# Reading a nanobody interface, one round at a time

The starting design is a 122-residue nanobody modelled against helices and a strand of its target, the cytotoxic translational repressor of a toxin-antitoxin stability system from Cyanophyceae.

Target sequence, possibly one domain of the protein: MLAVNREVRYAKSFLIDLKNLEPAAYQRVYNFVFIEFADKSPLHCLPELRQLDSDGIFHRFTLDNYLIGIEIRGQIVKFLRVVPMPDV

Starting design: QLQLVESGGGLVQPGGSLRLSCEASGFTSGIILMGWYRQAPGKQRELVAFITSGGRTDYADSVKGRFTISRDNAKNTVYLQMNSLRPEDTAIYYCATYKLTDGGEFVLERYWGKGTPVTVSS

This is the structural model for those sequences.
């Protein structure tokens, strides 16, 4: 029997970013971080997850047209920022 | 300390209706959503519906159009009106509450009720 018991935390900056999203994006990101991810915590299923630092602490992934920054320390995942993807 | 008390479960025939209630008591500040999960024997617990502190609702596809979640803010109570019940709705229904607490950073805490059984059978 194996349960992945990750603790999910949120920086104040992330909560501010979230509240500033357009309504459809707010709903999508809200459902993801508070329901989908919190219930299952499947790091390997994060879309386009990319390590940002040499120690493997800071990562980013994509959700629709948004970049989400996270910090991973052991069993703790902390959501840091959510920003629009740059236009290209 | 946050406590959740569910009620309203029981035995009902297919096509029938039930209304579940969940009252939250204790330290309720910081609640961001309340909702219902269910677990049938031998299956994983699944989300049924939730309502946020701002009033937005969402539902599992399997219950859309049949179930309605609502909230009475004055009583810290959430309701699940279940209509057109089917045998596959048979499960233990758990009230859930998600709360953010600030201890220097925001931590998500999840609270569960003891569950109220619902059986849909002829």
């Amino acid at each position: 029997m194996l349960a992945v018991n990750r603790e999910v935390r949120y920086a104040k900056s992330f909560l501010i970013d979230l509240k500033n999203l357009e309504p459809a994006a707010y709903q999508r990101v809200y459902n993801f971080v508070f329901i989908e991810f919190a219930d299952k915590s499947p790091l390997h299923c994060l879309p386009e997850l990319r390590q940002l630092d040499s120690d493997g602490i800071f990562h980013r992934f994509t959700l629709d047209n948004y970049l989400i920054g996270i910090e991973i320390r052991g069993q703790i995942v902390k959501f840091l920022r959510v920003v629009p993807m740059p236009d290209v | 300390q946050l406590q959740l008390v569910e009620s309203g479960g029981g035995l009902v025939q297919p096509g029938g209706s039930l209304r579940l209630s969940c009252e939250a008591s204790g330290f309720t500040s910081g609640i961001i959503l309340m909702g219902w999960y269910r677990q049938a024997p031998g299956k994983q617990r699944e989300l049924v519906a939730f309502i946020t502190s701002g009033g937005r609702t969402d539902y599992a596809d399997s219950v859309k159009g049949r179930f309605t979640i609502s909230r009475d803010n004055a009583k810290n109570t959430v309701y699940l009106q279940m209509n057109s019940l089917r045998p596959e709705d048979t499960a233990i229904y758990y009230c859930a509450t998600y709360k953010l607490t600030d201890g220097g950073e925001f931590v998500l805490e999840r609270y569960w009720g003891k569950g109220t059984p619902v059986t849909v059978s002829s």

All structures and binding effects here are model predictions, and experiments might show otherwise. Residues are numbered sequentially along each chain, not by an antibody scheme.

The binder's first two binding loops, CDR1 and CDR2, cover a helical face bearing target Tyr30, Asn31, Phe34 and Ile35. In CDR3, binder Phe106 and Leu108 pair backbone to backbone with target Tyr10 and Val8. Binder Tyr37, Tyr98 and Arg110 converge on the target's acidic Asp39. Each round makes substitutions in the running best, initially this design, and is judged against it.

## Round 1: Ile32Phe + Phe50His + Tyr98Phe

Consider Ile32Phe + Phe50His + Tyr98Phe. Does it raise, lower, or preserve predicted binding? It lowers it sharply.

Binder Ile32 rests on target Phe34, binder Phe50 on target Asn31 and Ile35, and binder Tyr98 hydrogen-bonds to target Asp39. Phenylalanine lacks the hydroxyl for that bond, but the variant cannot be placed reliably, and no single substitution can be blamed. The start remains the running best.

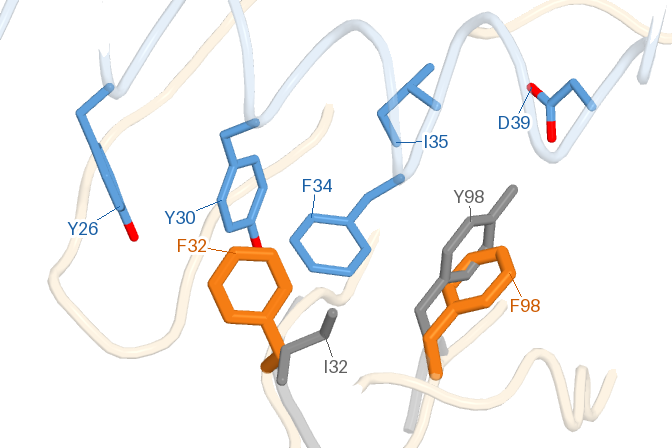
Tyr98Phe and Ile32Phe are overlaid on the earlier pose near target Tyr30, Phe34 and Asp39, with old side chains gray, new ones orange and target residues blue. Dashes in these pictures mark polar contacts in a single prediction; only those that persist from model to model count as bonds in the text.

## Round 2: Ile32Val + Arg56Tyr + Leu108Phe

How does Ile32Val + Arg56Tyr + Leu108Phe change modelled binding? It erodes it badly.

Binder Arg56 hydrogen-bonds to target Asn31, while binder Ile32 and Leu108 lie against target Phe34 and Tyr10, respectively. The new rings may fit poorly, or valine may fall short, but there is no dependable pose to decide. The set is dropped.

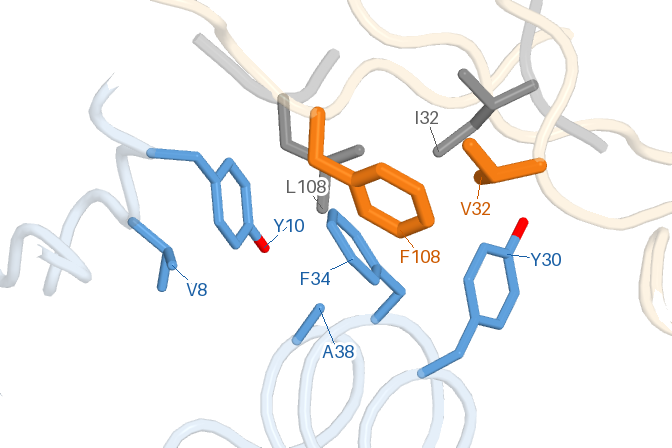
Leu108Phe and Ile32Val appear with target Val8, Tyr10, Tyr30 and Phe34.

## Round 3: Glu105Ser

Up, down, or flat: predicted binding after Glu105Ser? Down.

In CDR3, Glu105 forms salt bridges with target Arg9 and Lys78. Short, neutral serine cannot form them, which may matter in this particular design, though its own contacts are uncertain. Glutamate stays.

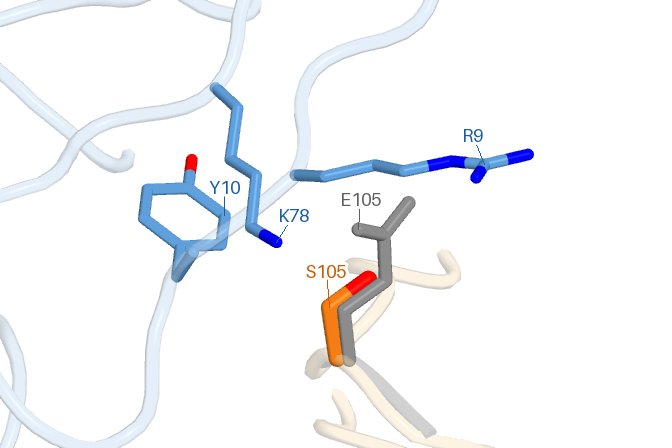
Glu105Ser is shown beside target Arg9, Tyr10 and Lys78.

## Round 4: Leu100Phe

Does Leu100Phe raise, lower, or preserve computed binding? It lowers it greatly.

Binder Leu100 nestles among target Tyr10, Leu15 and Phe34, where strand meets helices. Phenylalanine is also hydrophobic, so its larger, flatter shape is the likelier problem, although the variant has no reliable pose to confirm this. Leucine is retained.

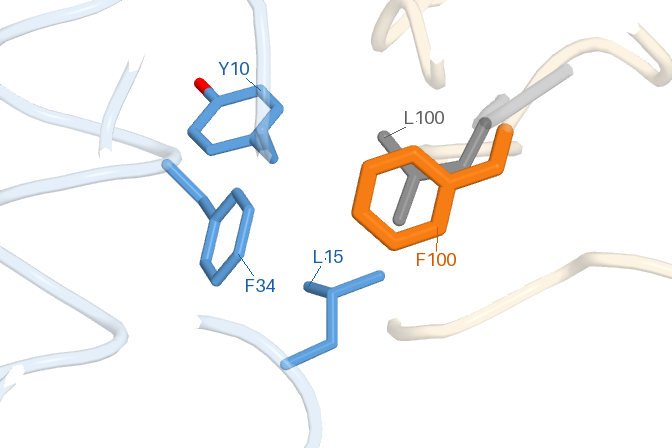
Leu100Phe is shown among target Tyr10, Leu15 and Phe34.

## Round 5: Glu105Trp

How does Glu105Trp change expected binding? It erodes it severely.

Tryptophan replaces the acid facing target Arg9 and Lys78, and no clear placement emerges. Serine also removes the charge but costs less, so bulk probably adds a penalty. The running best is unchanged.

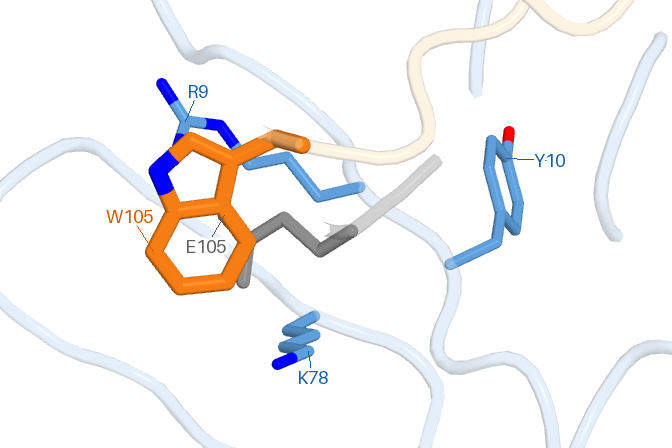
Glu105Trp appears with target Arg9, Tyr10 and Lys78.

## Round 6: Arg110Asn

Is predicted binding up, down, or flat after Arg110Asn? Far down.

Late in CDR3, Arg110 hydrogen-bonds to the backbone of target Ala38 and forms a salt bridge with target Asp39. Asparagine may be too short to reach this helix end, though its position is unresolved. Arginine stays.

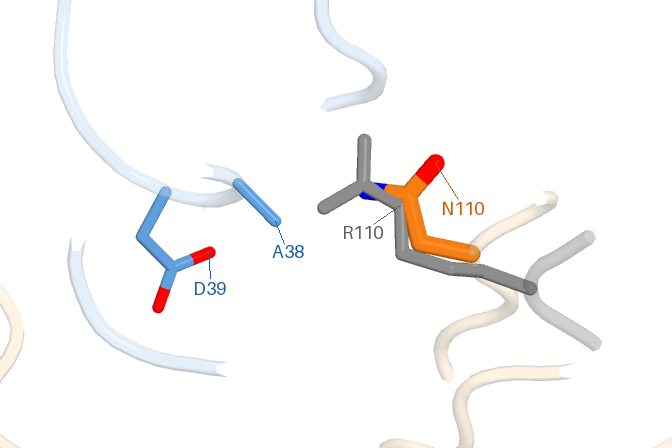
Arg110Asn is drawn beside target Ala38 and Asp39.

## Round 7: Ile32Val + Glu105Ala + Val107Lys

Consider Ile32Val + Glu105Ala + Val107Lys. Does it raise, lower, or preserve modelled binding? It lowers it.

The set trims the side chain on target Phe34, removes the acid paired with target Arg9 and Lys78, and adds positive charge where binder Val107 lies across target Glu7 and Arg9. Any of these could contribute, and the new contacts are uncertain. None is kept.

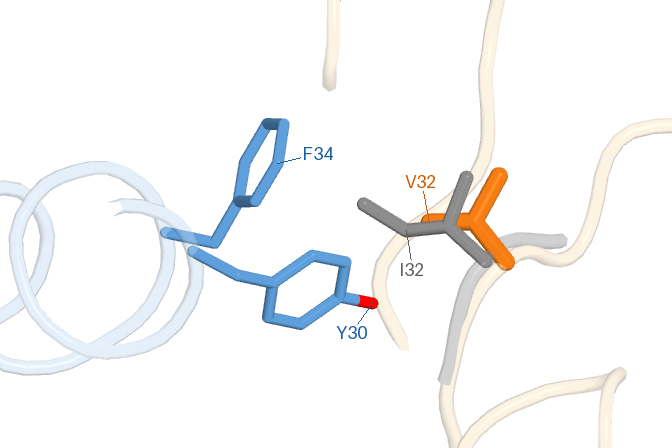
Ile32Val is overlaid on the earlier pose near target Tyr30 and Phe34.

## Round 8: Arg56Asn + Glu105Asp + Val107Arg

Briefly, what does Arg56Asn + Glu105Asp + Val107Arg do to predicted binding? It erodes it.

Binder Arg56 reaches target Gln27 and Asn31, and binder Glu105 reaches target Arg9 and Lys78. Both replacements are shorter, and binder Arg107 might repel target Arg9. Without a trustworthy pose, these remain possibilities. The start still stands.

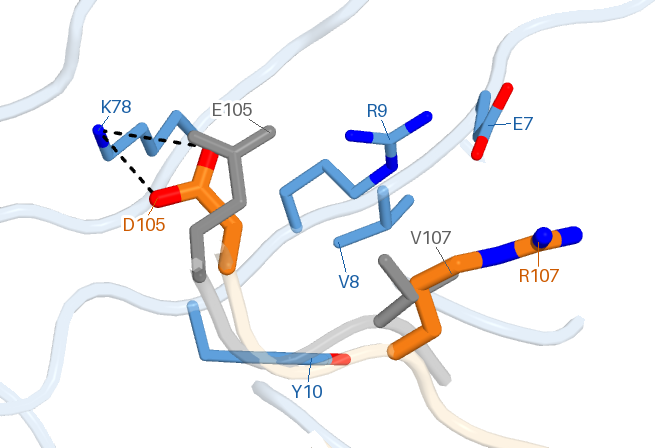
Glu105Asp and Val107Arg appear with target Glu7, Arg9 and Lys78.

## Round 9: Phe50Tyr + Tyr98Lys + Phe106Met

Up, down, or flat: computed binding after Phe50Tyr + Tyr98Lys + Phe106Met? Far up, and this variant becomes the running best.

Where binder Tyr98 offers target Asp39 a hydrogen bond, Lys98 forms a salt bridge, and it also bonds to the backbone of target Phe34. Binder Tyr50 keeps the contact with target Ile35 and trades Asn31 for Tyr30. Binder Met106 preserves the strand pairing and touches target Tyr10 and Leu15, but not Lys12.

Elsewhere, binder Asp102 gains a salt bridge to target Lys12, and binder Leu108 settles against target Val8. Binder Asp58 loses its bond to target Asn31, binder Leu100 its contact with target Leu15, and binder Arg110 its salt bridge to target Asp39. Lysine's charged tip plausibly suits the neighbouring acid and carbonyl, but this round cannot apportion credit.

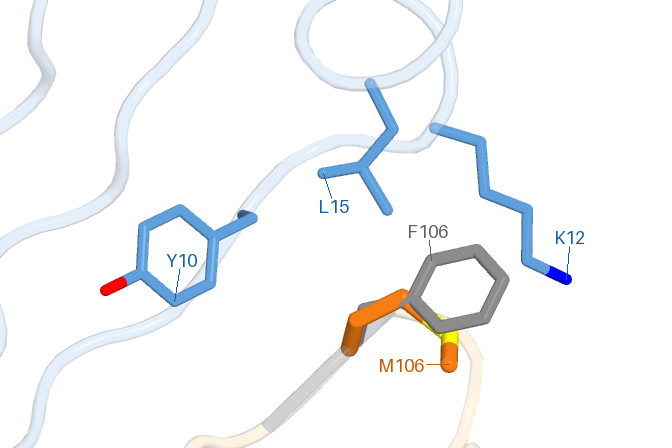
Phe106Met is shown with target Tyr10, Lys12 and Leu15.

## Round 10: Tyr50Leu + Asp102Gln + Leu108Met

Does Tyr50Leu + Asp102Gln + Leu108Met raise, lower, or preserve predicted binding? It lowers it steeply.

The set removes the ring against target Tyr30 and Ile35, neutralizes the partner of target Lys12, and reshapes the side chain among target Val8, Tyr10 and Ala38. No convincing pose results, and the effects cannot be separated. The round 9 design stays.

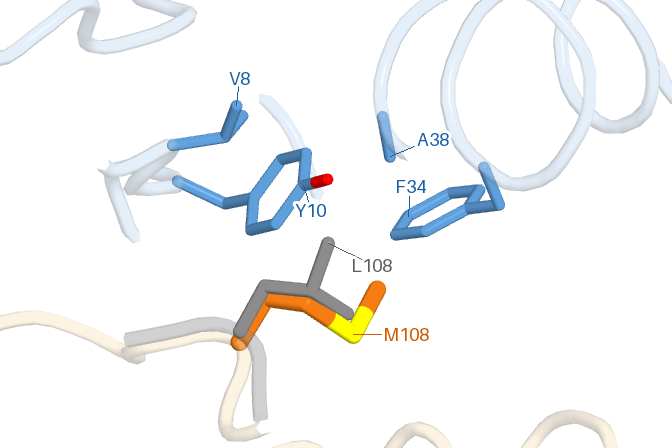
Leu108Met appears among target Val8, Tyr10, Phe34 and Ala38.

## Round 11: Ile32Thr + Leu33Phe + Tyr50Phe

How does Ile32Thr + Leu33Phe + Tyr50Phe change modelled binding? It erodes it heavily.

These binder positions together cover target Tyr30, Phe34 and Ile35. Polar threonine or a bulkier residue 33 could disturb that hydrophobic fit, so the result cannot be pinned on losing the Tyr50 hydroxyl. The variant, whose placement is uncertain, is set aside.

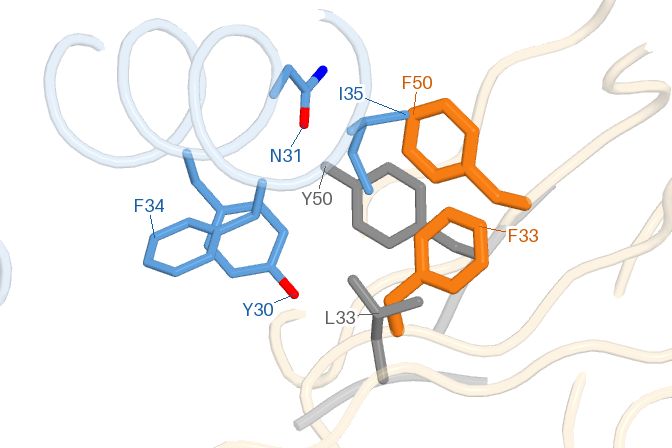
Tyr50Phe and Leu33Phe are drawn with target Tyr30, Asn31, Phe34 and Ile35.

## Round 12: Met106Phe

Up, down, or flat: expected binding after Met106Phe? About flat, so methionine stays.

Both residues pair with the backbone of target Tyr10 and lie against Tyr10 and Leu15. Phenylalanine also touches target Lys12, while binder Asp102 loses its salt bridge there and binder Leu108 loses contact with target Tyr10. The near tie suggests that the round 9 gain comes mainly from binder Tyr50, Lys98 or both.

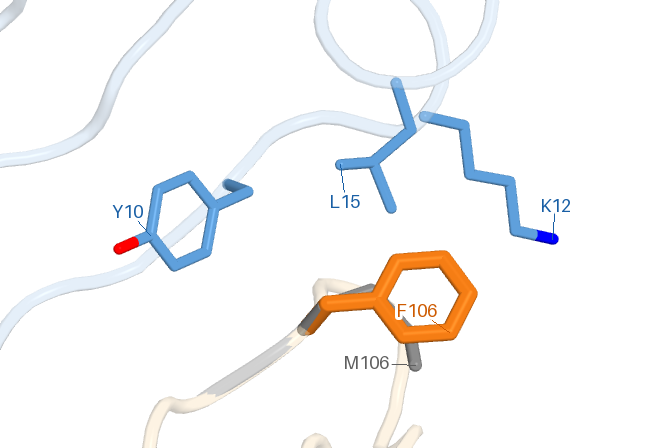
Met106Phe is shown with target Tyr10, Lys12 and Leu15.

## Round 13: Lys98Arg

Consider Lys98Arg. Does it raise, lower, or preserve predicted binding? It lowers it.

Arginine keeps the salt bridge to target Asp39 and the bond to the backbone of target Phe34, but loses lysine's packing against Phe34. Binder Arg110 gains contact with target Ala38. Fit therefore seems to matter alongside charge at position 98, and lysine is retained.

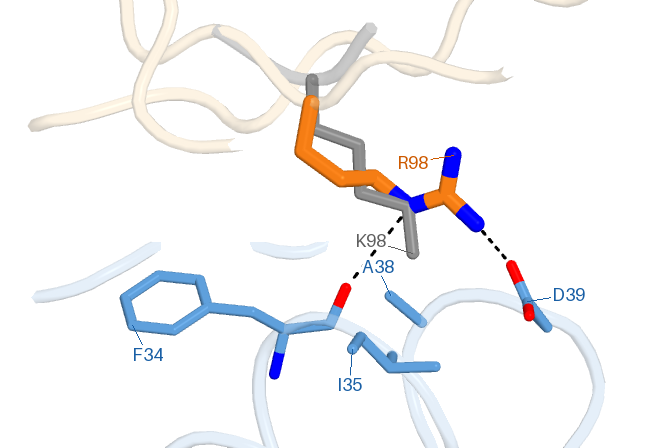
Lys98Arg appears beside target Phe34, Ile35, Ala38 and Asp39.

## Round 14: Arg110Trp

What does Arg110Trp do to computed binding? It erodes it drastically.

In the running best, Arg110 bonds to the backbone of target Ala38 without a salt bridge. The tryptophan variant has no settled pose and is dropped. Together with round 6, this suggests that the site favors a long, flexible, positive hydrogen-bond donor.

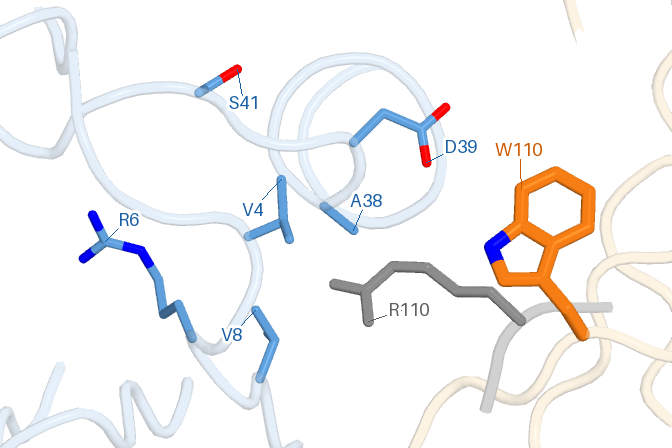
Arg110Trp is drawn near target Arg6, Val8, Ala38 and Asp39.

## Round 15: Asp58Leu + Leu100Arg + Val107Asp

Is modelled binding up, down, or flat after Asp58Leu + Leu100Arg + Val107Asp? Far down.

Binder Asp58 now hydrogen-bonds to target Gln27, which leucine's side chain cannot do. Arginine brings charge to a hydrophobic contact with target Tyr10 and Phe34, and aspartate may repel target Glu7. Each is a plausible cost, but the new contacts cannot be established. None carries forward.

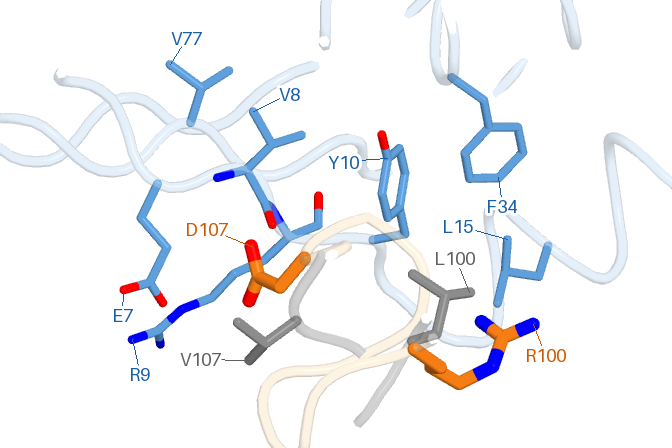
Val107Asp and Leu100Arg are overlaid on the earlier pose near target Glu7, Arg9, Tyr10 and Phe34.

## Round 16: Arg56Ala

Does Arg56Ala raise, lower, or preserve predicted binding? It lowers it.

In CDR2 of the running best, Arg56 lies along target Tyr26, Gln27 and Tyr30. Alanine makes no lasting contact, and a new hydrogen bond from binder Tyr50 to target Asn31 apparently fails to compensate. Arginine stays.

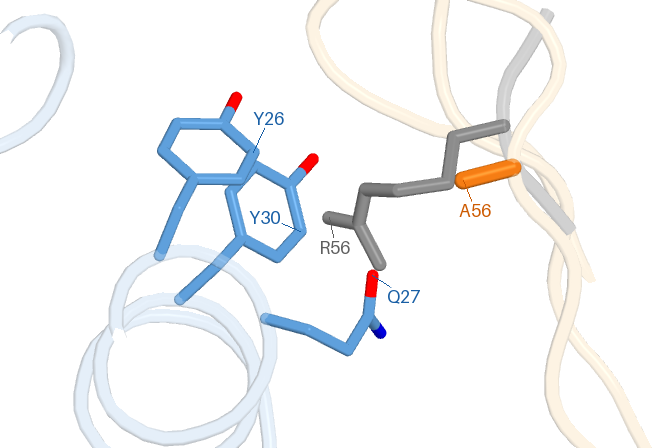
Arg56Ala appears with target Tyr26, Gln27 and Tyr30.

## Round 17: Glu105Ser

How does Glu105Ser change the predicted binding of the round 9 design? It boosts it, giving a new running best.

Serine still touches target Lys78 but gives up glutamate's packing against target Arg9 and its salt bridges to both. These contacts do not explain the gain. The same substitution lowers predicted binding in round 3, so its effect depends on the rest of the binder.

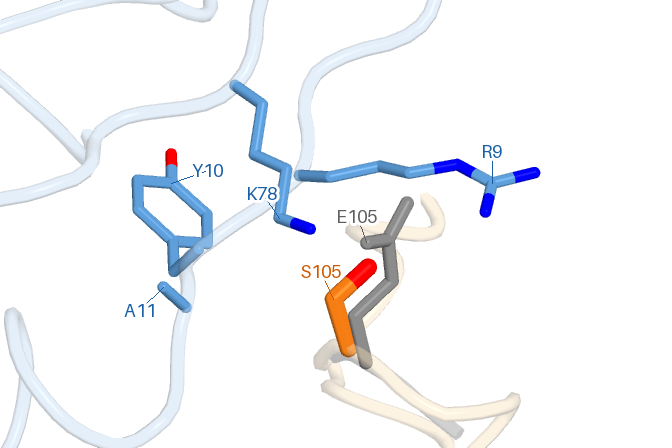
Glu105Ser is shown beside target Arg9, Tyr10, Ala11 and Lys78.

## Phe50Tyr + Tyr98Lys + Glu105Ser + Phe106Met

The best design overall combines the substitutions of rounds 9 and 17. Its predicted binding is far better than the start's, and its interface is modelled with moderate confidence.

Its sequence: QLQLVESGGGLVQPGGSLRLSCEASGFTSGIILMGWYRQAPGKQRELVAYITSGGRTDYADSVKGRFTISRDNAKNTVYLQMNSLRPEDTAIYYCATKKLTDGGSMVLERYWGKGTPVTVSS

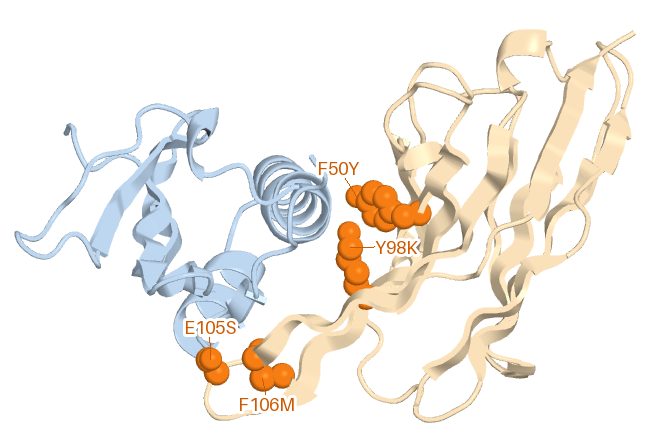
The whole complex shows the target in pale blue and the binder in pale orange, with side chains that differ from the start as orange spheres.

## What this target wants from a binder

On the helical face, the predictions favor hydrophobic cover for target Tyr30, Phe34 and Ile35, supplied here by binder Ile32, Leu33 and Tyr50, though these are varied only in groups. Binder position 56 does better with long arginine than with alanine, and position 100 with leucine than with phenylalanine. At the helix end, the favored arrangement has binder Lys98 and Tyr37 engaging target Asp39, while binder Arg110 reaches the backbone of target Arg6 and Ala38.

Along the target strand, the favored designs keep backbone pairing through binder positions 106 and 108, with Val107 between them and Leu108 against target Val8. Methionine and phenylalanine serve about equally at 106. Small serine is preferred at 105 once the round 9 substitutions are present, so a modelled salt bridge is not always worth keeping.

The predictions discourage bulky rings at binder positions 100, 105 and 110, short side chains at 56 and 110, and treating arginine as interchangeable with lysine at 98.